User: The target is the phage tail assembly chaperone protein, TAC, from Eubacteriales.

Target sequence: MNKTFQWNGEKFYFSALEAETTRKFIPEATKTAKALEDYEKDVVGVGNLLSADDIIAECKIIDAFLDTILGEGAVEKMFKGYDLGERVAATQKLTHLNNAQVKEYGETASKGLFA

Starting binder: MSFEDLSPEEQEEAEREREEHRLLVNQPKFALIQMALGPEFRLRAGDVVERIEEVGSLESYERADAAIDEYGGPEQQDRLIDELRAIADEVEGR

Predicted starting complex, target first:
Amino acid sequence: MNKTFQWNGEKFYFSALEAETTRKFIPEATKTAKALEDYEKDVVGVGNLLSADDIIAECKIIDAFLDTILGEGAVEKMFKGYDLGERVAATQKLTHLNNAQVKEYGETASKGLFA
Amino acid sequence: MSFEDLSPEEQEEAEREREEHRLLVNQPKFALIQMALGPEFRLRAGDVVERIEEVGSLESYERADAAIDEYGGPEQQDRLIDELRAIADEVEGR
């Protein structure tokens, strides 16, 4: 099972099946998804033109998630400046790694009938 | 400056920028919110989630989000998965 998340040559330990990771990931993922939705609805969606400050604010929402999951200072190592697309891609890669780890474990558990 | 102060050409560009931004933000929202549905959902529906992400259209994300909003409770997970599969089938053009 791959327990290494990588971005731009930086490596971080990540294991979806550890209790500490599980305890943090679901609540932080929920909070981050809601914060992005609320920002879009309450700030961008109220007739204002999209601005650089909106991009920075959304980057910071994602940054808080990544630093919580990967460890303090992870974002500083991963990114240079405020590129929302890069943060989106990194977040998607992390959630795909989580899903792959959970799926690998679940396939073993589903095949427990063979043991 | 308000949207109404823009020329028609500038209004079209602003609308395209907002649509592109909505699509961009929908990607992490969807990736994160399916995690909130729990590990059983991820085991059962991970492939249909990937199908929706592969299409990657604003329609695919908005319809998936609406289904999750309506059927995301733990007692409705079978219904949610059926709805997501139907959405994936339709947006893939099959």

Model: All structures and binding outcomes here are computed, not measured.

User: Is changing the binder's glutamate 17 to valine and arginine 22 to valine an upgrade?

Model: No, more of a predicted sidegrade. Both sit in helix 1 and only graze the target before and after, position 17 at target Leu50 and position 22 at target Glu40. Their charges seem to matter little. The starting binder remains the template, the best design so far, on which each step builds.

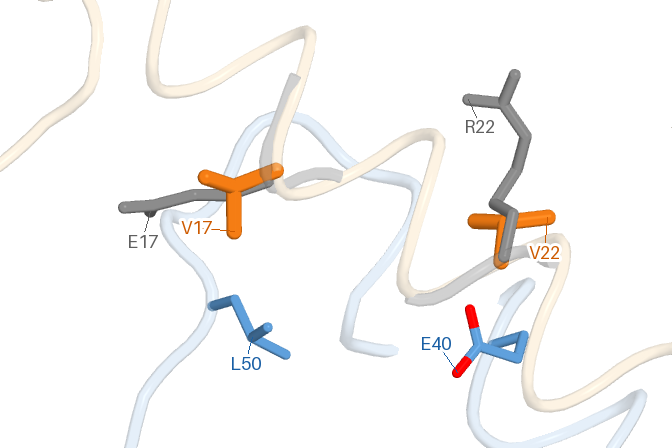
Glutamate 17 to valine and arginine 22 to valine, with old side chains gray, new ones orange, and target Glu40 and Leu50 blue. The close-ups each come from a single predicted structure, whose polar contacts are dashed; a bond that most other predictions lack is treated as absent in the text.

User: Assume leucine 32 to glutamine is introduced. Is binding predicted to drop?

Model: Yes, sharply. Leu32, in helix 1, nestles against target Ala29, Thr32, Phe65 and Thr91. With glutamine, the binder has no reliable placement, probably because a polar amide is costly to bury in this largely nonpolar patch.

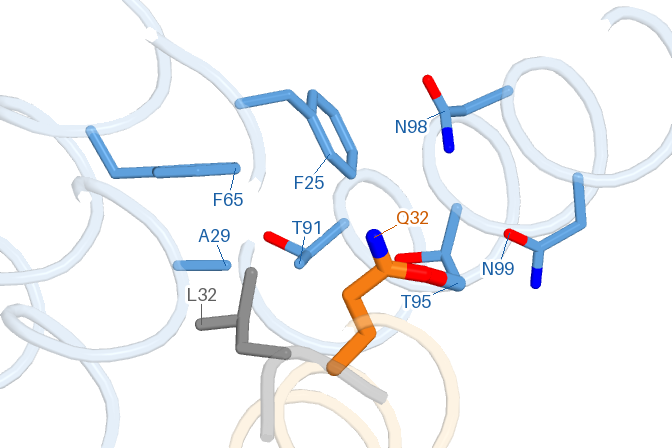
Leucine 32 to glutamine, near target Ala29, Phe65 and Thr91.

User: Would I regret ordering valine 25 to aspartate with glutamate 53 to arginine?

Model: Probably; predicted binding gets far worse. Val25 in helix 1 rests against target Glu40, and Glu53 in helix 2 hydrogen-bonds to target His96. The variant cannot be placed with confidence. Aspartate may repel that glutamate, and arginine may forfeit the bond, but the effects can't be separated.

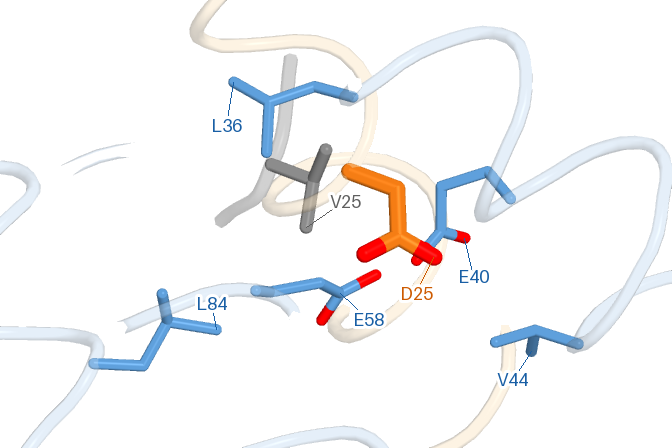
Valine 25 to aspartate, laid onto the template's pose near target Leu36 and Glu40.

User: Could you say whether methionine 35 to isoleucine is favourable?

Model: Yes, it is predicted to be favourable. Met35 in helix 1 touches target Phe25 and Asn98; isoleucine keeps both and adds target Ala29 and Thr95. Its compact, branched shape seems to fit better. Binder Val25 also gains target Leu36, while binder Lys29 shifts from that leucine to target Ala33. Ile35 joins the template.

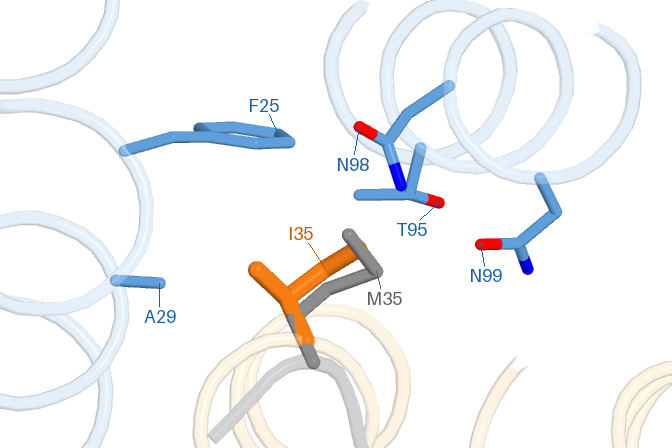
Methionine 35 to isoleucine, among target Phe25, Ala29, Thr95 and Asn98.

User: What do arginine 18 to glutamine and lysine 29 to tyrosine do to binding?

Model: They greatly weaken predicted binding. In helix 1, Arg18 hydrogen-bonds to the backbone of target Val44 and Asn48, and Lys29 lies against target Ala33 and Glu37. No dependable bound arrangement emerges for the variant. Removing positive charges beside an acidic stretch could be responsible, as could tyrosine's bulk.

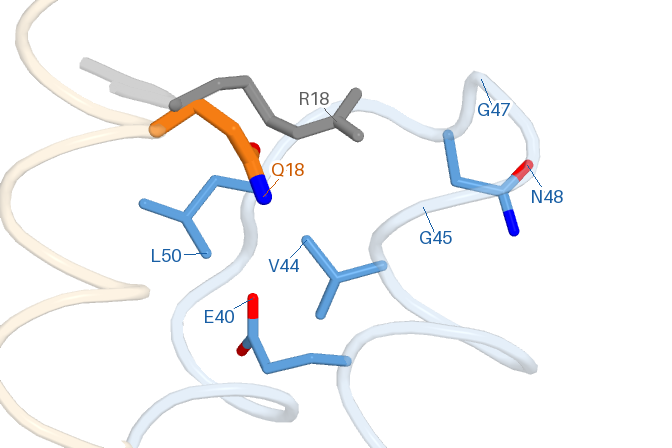
Arginine 18 to glutamine, laid onto the template's pose near target Val44 and Asn48.

User: Is arginine 42 to alanine an upgrade?

Model: Yes, a predicted upgrade. Arg42 in helix 2 only skims target Asn98, Asn99 and Val102, whereas alanine settles against that valine. A methyl group probably suits this nonpolar neighbour better than a long, charged chain with no firm partner. Ala42 is carried forward.

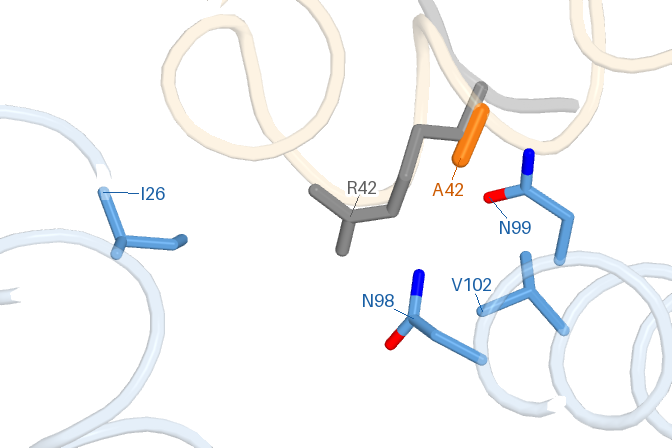
Arginine 42 to alanine, beside target Asn98, Asn99 and Val102.

User: Assume arginine 18 to glutamine comes with glutamine 27 to tyrosine. Is binding predicted to drop?

Model: Yes, steeply. In this template Arg18 hydrogen-bonds to the backbone of target Val43 and Asn48; the shorter glutamine keeps only the latter. Position 27, in helix 1, touches target Val88 either way. Binder Phe3 also loses target Leu49, and binder Ile35 loses target Asn98. A looser hold at position 18 is plausible, though tyrosine may contribute.

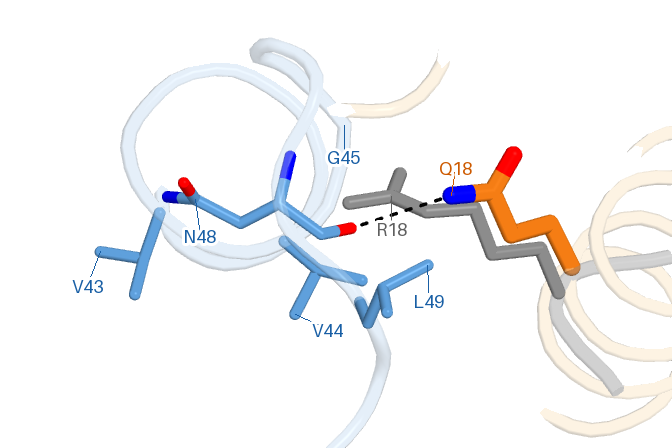
Arginine 18 to glutamine, near target Val43, Asn48 and Leu49.

User: Is glutamate 53 to serine something I'd regret ordering?

Model: Probably; modelled binding gets worse. The hydrogen bond to target His96 disappears, and serine, apparently too short to replace it, just brushes target Gln92. Elsewhere, binder Asp65 comes near the like-charged target Glu37, and binder Pro28 loses target Ile62.

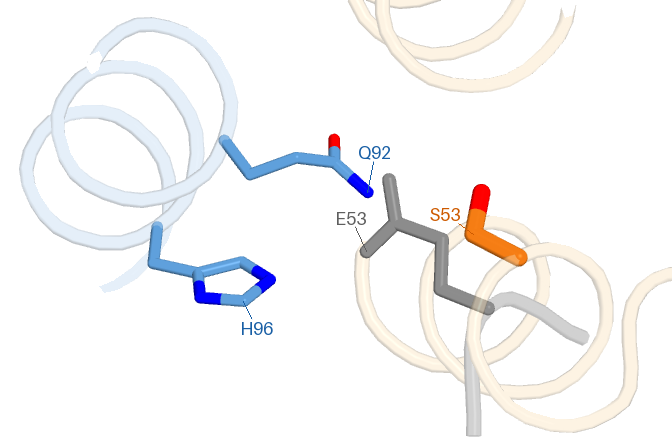
Glutamate 53 to serine, beside target Gln92 and His96.

User: Is leucine 24 to lysine with alanine 42 to arginine a favourable change?

Model: No, it is predicted to be strongly unfavourable. Leu24 in helix 1 covers target Leu84, Gly85 and Val88, and Ala42 meets target Val102. The variant has no convincing placement. An earlier template with Arg42 does have one and differs only at position 24, which points to lysine's charge on a nonpolar surface.

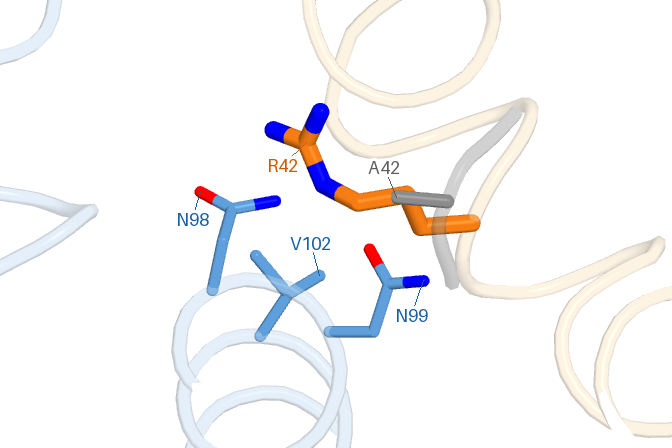
Alanine 42 to arginine, laid onto the template's pose near target Asn98, Asn99 and Val102.

User: What does proline 39 to tyrosine do to binding?

Model: Nothing notable; predicted binding holds steady. Pro39 in helix 2 hardly reaches target Ile26 and Val102. Tyrosine lies against target Leu17 and Val102, but binder Val25 loses target Leu36, perhaps offsetting the gain. The template keeps proline.

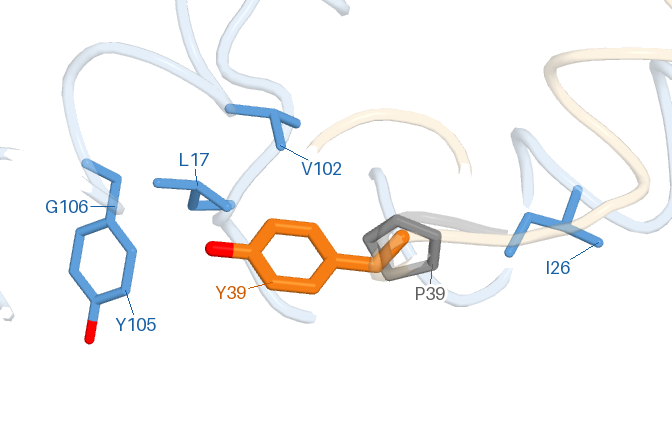
Proline 39 to tyrosine, near target Leu17, Ile26 and Val102.

User: Is arginine 18 to asparagine with leucine 32 to phenylalanine an upgrade?

Model: No, a predicted downgrade. Asparagine gives up arginine's backbone hydrogen bonds and only grazes target Asn48 and Leu50. Phenylalanine keeps leucine's contacts and adds target Ala33 and Leu36. Binder Pro39 gains target Val102, while binder Ile35 loses target Asn98. The lost bonds may outweigh the added packing, but phenylalanine's own effect is unknown.

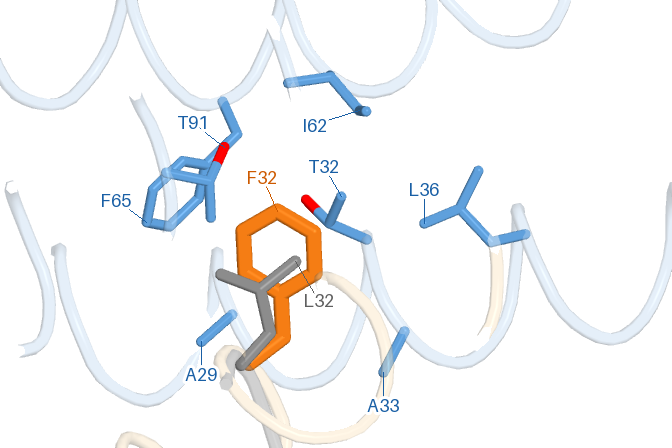
Leucine 32 to phenylalanine, among target Ala33, Leu36, Phe65 and Thr91.

User: Assume arginine 18 to tryptophan and alanine 36 to valine are introduced. Is binding predicted to drop?

Model: Yes, by a lot. Tryptophan leans on target Val44 and Gly45 without arginine's backbone bonds. Valine, in helix 1, keeps alanine's contact with target Thr30 and adds target Ala29. Binder His21 gains target Val44, but binder Phe3 and Val25 lose target Leu49 and Leu36, respectively. Packing again seems a poor substitute for those bonds, though valine could share the blame.

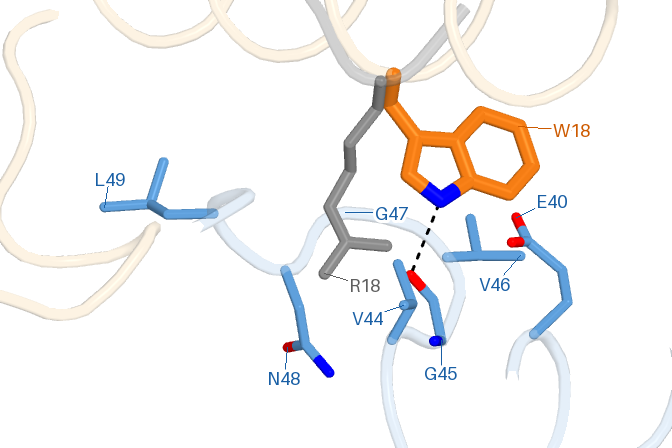
Arginine 18 to tryptophan, near target Val44, Gly45 and Asn48.

User: Would I regret ordering glycine 38 to asparagine?

Model: Probably; computed binding gets much worse. Gly38 scarcely touches target Ile26, yet the variant has no trustworthy placement, so contacts don't explain it. The loop between helices 1 and 2 may need glycine's backbone freedom.

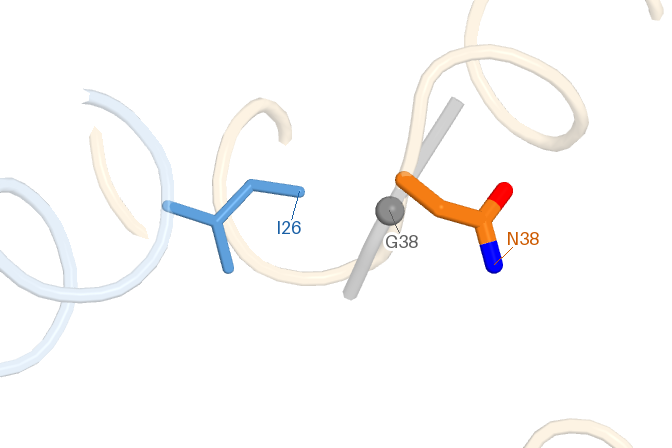
Glycine 38 to asparagine, beside target Ile26.

User: Could you say whether valine 25 to histidine with glutamine 27 to aspartate is favourable?

Model: It is very unfavourable in the prediction. Val25 sits against target Leu36 and Glu40, and Gln27 against target Val88; where the variant sits is uncertain. Histidine may crowd its site, while aspartate is a poor helix former and would put charge beside a nonpolar residue. Either could be the cause.

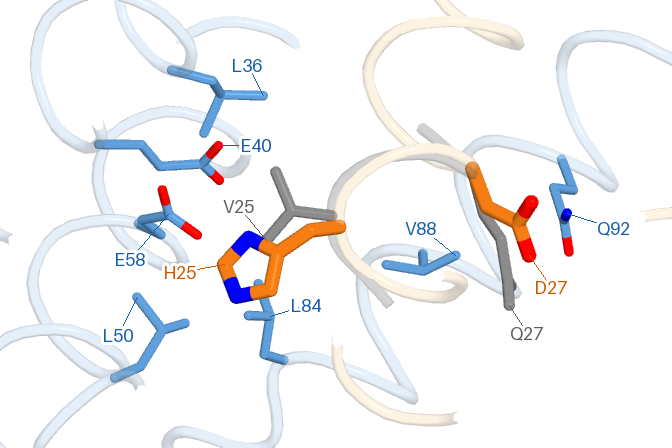
Valine 25 to histidine and glutamine 27 to aspartate, near target Leu36, Glu40 and Val88.

User: What do proline 28 to alanine and leucine 43 to methionine do to binding?

Model: They strengthen predicted binding. Pro28 touches target Leu36, Ile62, Val88 and Thr91, and alanine keeps only the valine. Position 43, in helix 2, meets target Val102 either way. Binder Lys29 takes over target Leu36 from binder Val25, binder Leu24 loses target Val88, and binder His21 loses its bond to target Glu40.

These thinner contacts don't explain the gain. Removing proline may let helix 1 form more regularly, but neither edit is tested alone. Both enter the template.

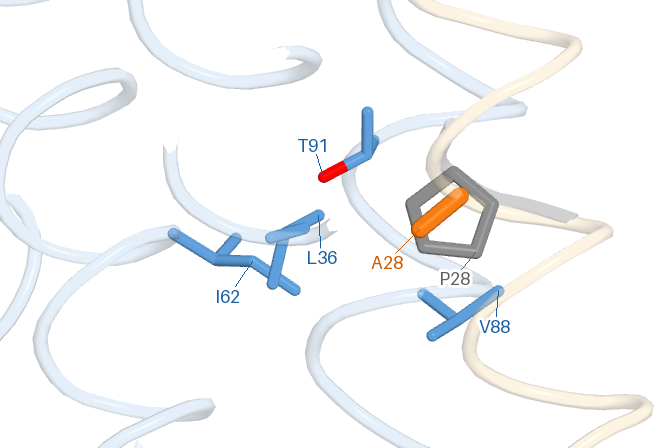
Proline 28 to alanine, among target Leu36, Ile62, Val88 and Thr91.

User: Is lysine 29 to arginine with isoleucine 33 to arginine an upgrade?

Model: Yes, an upgrade as modelled. Arg29 keeps lysine's packing against target Leu36 and Glu37, adding a salt bridge to that glutamate and a hydrogen bond to the backbone of target Ala33. One helical turn along, binder Ile33 rests on that alanine, whereas Arg33 barely reaches it.

Binder His21 regains its bond to target Glu40, binder Gln27 and Glu53 gain packing on target Val88 and Gln92, respectively, and binder Glu50 loses target His96. Arg29's new bonds are a plausible reason, but the result belongs to the pair, and both are kept.

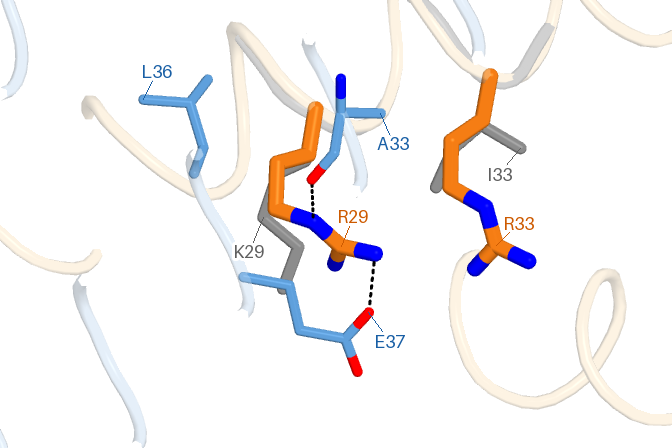
Lysine 29 to arginine and isoleucine 33 to arginine, beside target Ala33, Leu36 and Glu37.

User: Assume glutamine 27 to glutamate is introduced. Is binding predicted to drop?

Model: No, it is predicted to stay level. Both side chains touch target Val88 and hydrogen-bond to target Gln92, against which glutamate also packs. Their similar length and shared ability to accept a hydrogen bond probably make them interchangeable. Gln27 stays.

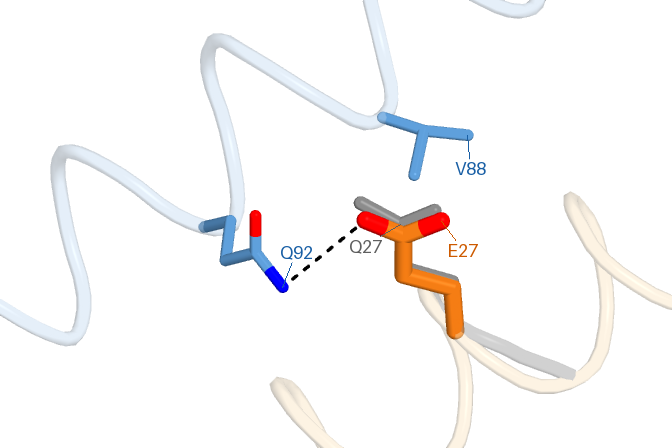
Glutamine 27 to glutamate, beside target Val88 and Gln92.

User: Would I regret ordering alanine 88 to valine with glycine 93 to serine?

Model: Not really; expected binding is unchanged. Neither position 88 in helix 4 nor position 93 in the tail has lasting contact with the target, before or after. Target Gln92 merely trades packing against binder Glu53 for binder Ala31. Neither edit is kept.

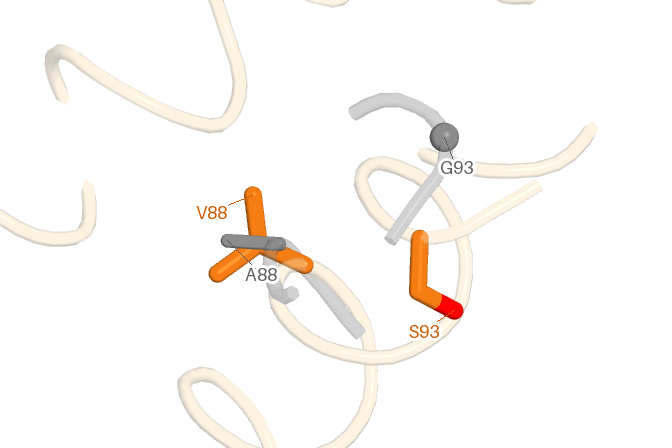
Alanine 88 to valine and glycine 93 to serine, with no target residue close enough to draw.

User: Is tyrosine 61 to isoleucine a favourable change?

Model: It is predicted to be neutral. Tyr61 in helix 3 only brushes target Gln92, and isoleucine makes no consistent contact. Shifts elsewhere may cancel out: binder Glu50 gains target His96 and Asn99, target Val88 exchanges binder Gln27 and Ala28 for binder Leu24, and binder His21 loses its bond to target Glu40. The template is unchanged.

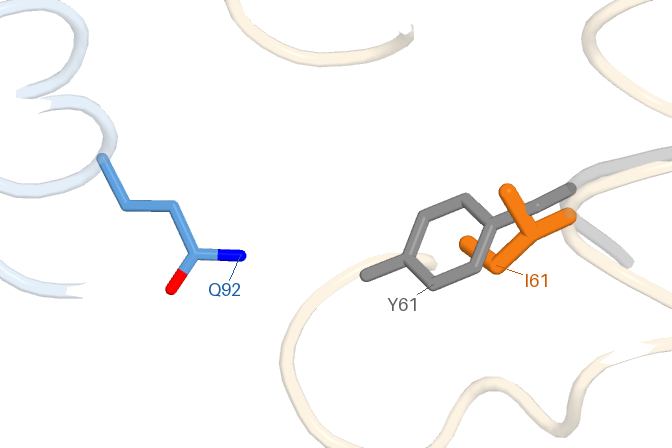
Tyrosine 61 to isoleucine, near target Gln92.

User: Which design is best overall?

Model: The template carrying Ala28, Arg29, Arg33, Ile35, Ala42 and Met43. It is predicted to bind far better than the starting binder, with a confidently modelled interface.

Its sequence: MSFEDLSPEEQEEAEREREEHRLLVNQARFALRQIALGPEFAMRAGDVVERIEEVGSLESYERADAAIDEYGGPEQQDRLIDELRAIADEVEGR

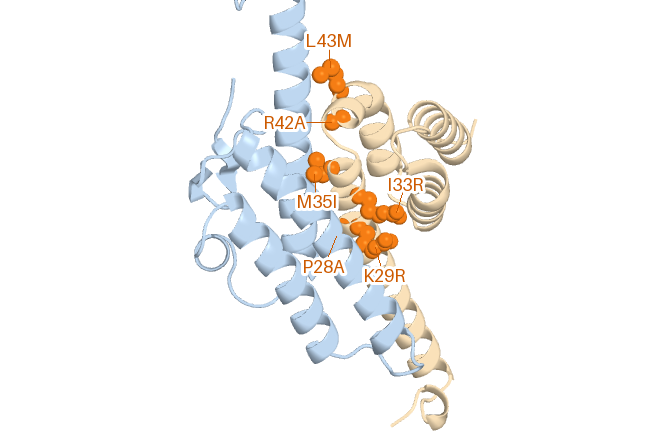
The whole final complex, with the target pale blue, the binder pale orange, and side chains that differ from the start as orange spheres.

User: What does this target want from a binder?

Model: The predictions favour nonpolar side chains along helix 1: Leu24 on target Leu84 and Gly85, Leu32 against target Phe65 and Thr91, and Ile35 by target Phe25 and Ala29. Compact Val25 fits beside target Glu40. Near target Val102, position 42 does better as alanine than arginine, and Met43 is favoured together with Ala28.

Around that core, they favour polar groups with definite partners. In the best design, Arg18 forms a salt bridge with target Glu40, His21 hydrogen-bonds to target Glu40 and Glu58, and Glu53 reaches target His96. Arg29, introduced with Arg33, pairs with target Glu37, and either glutamine or glutamate at position 27 serves target Gln92.

They argue against lysine at 24, glutamine at 32, asparagine at 38 and serine at 53. Every variant replacing Arg18 or Val25 also fares worse, though always alongside another edit, so keeping both is the cautious choice.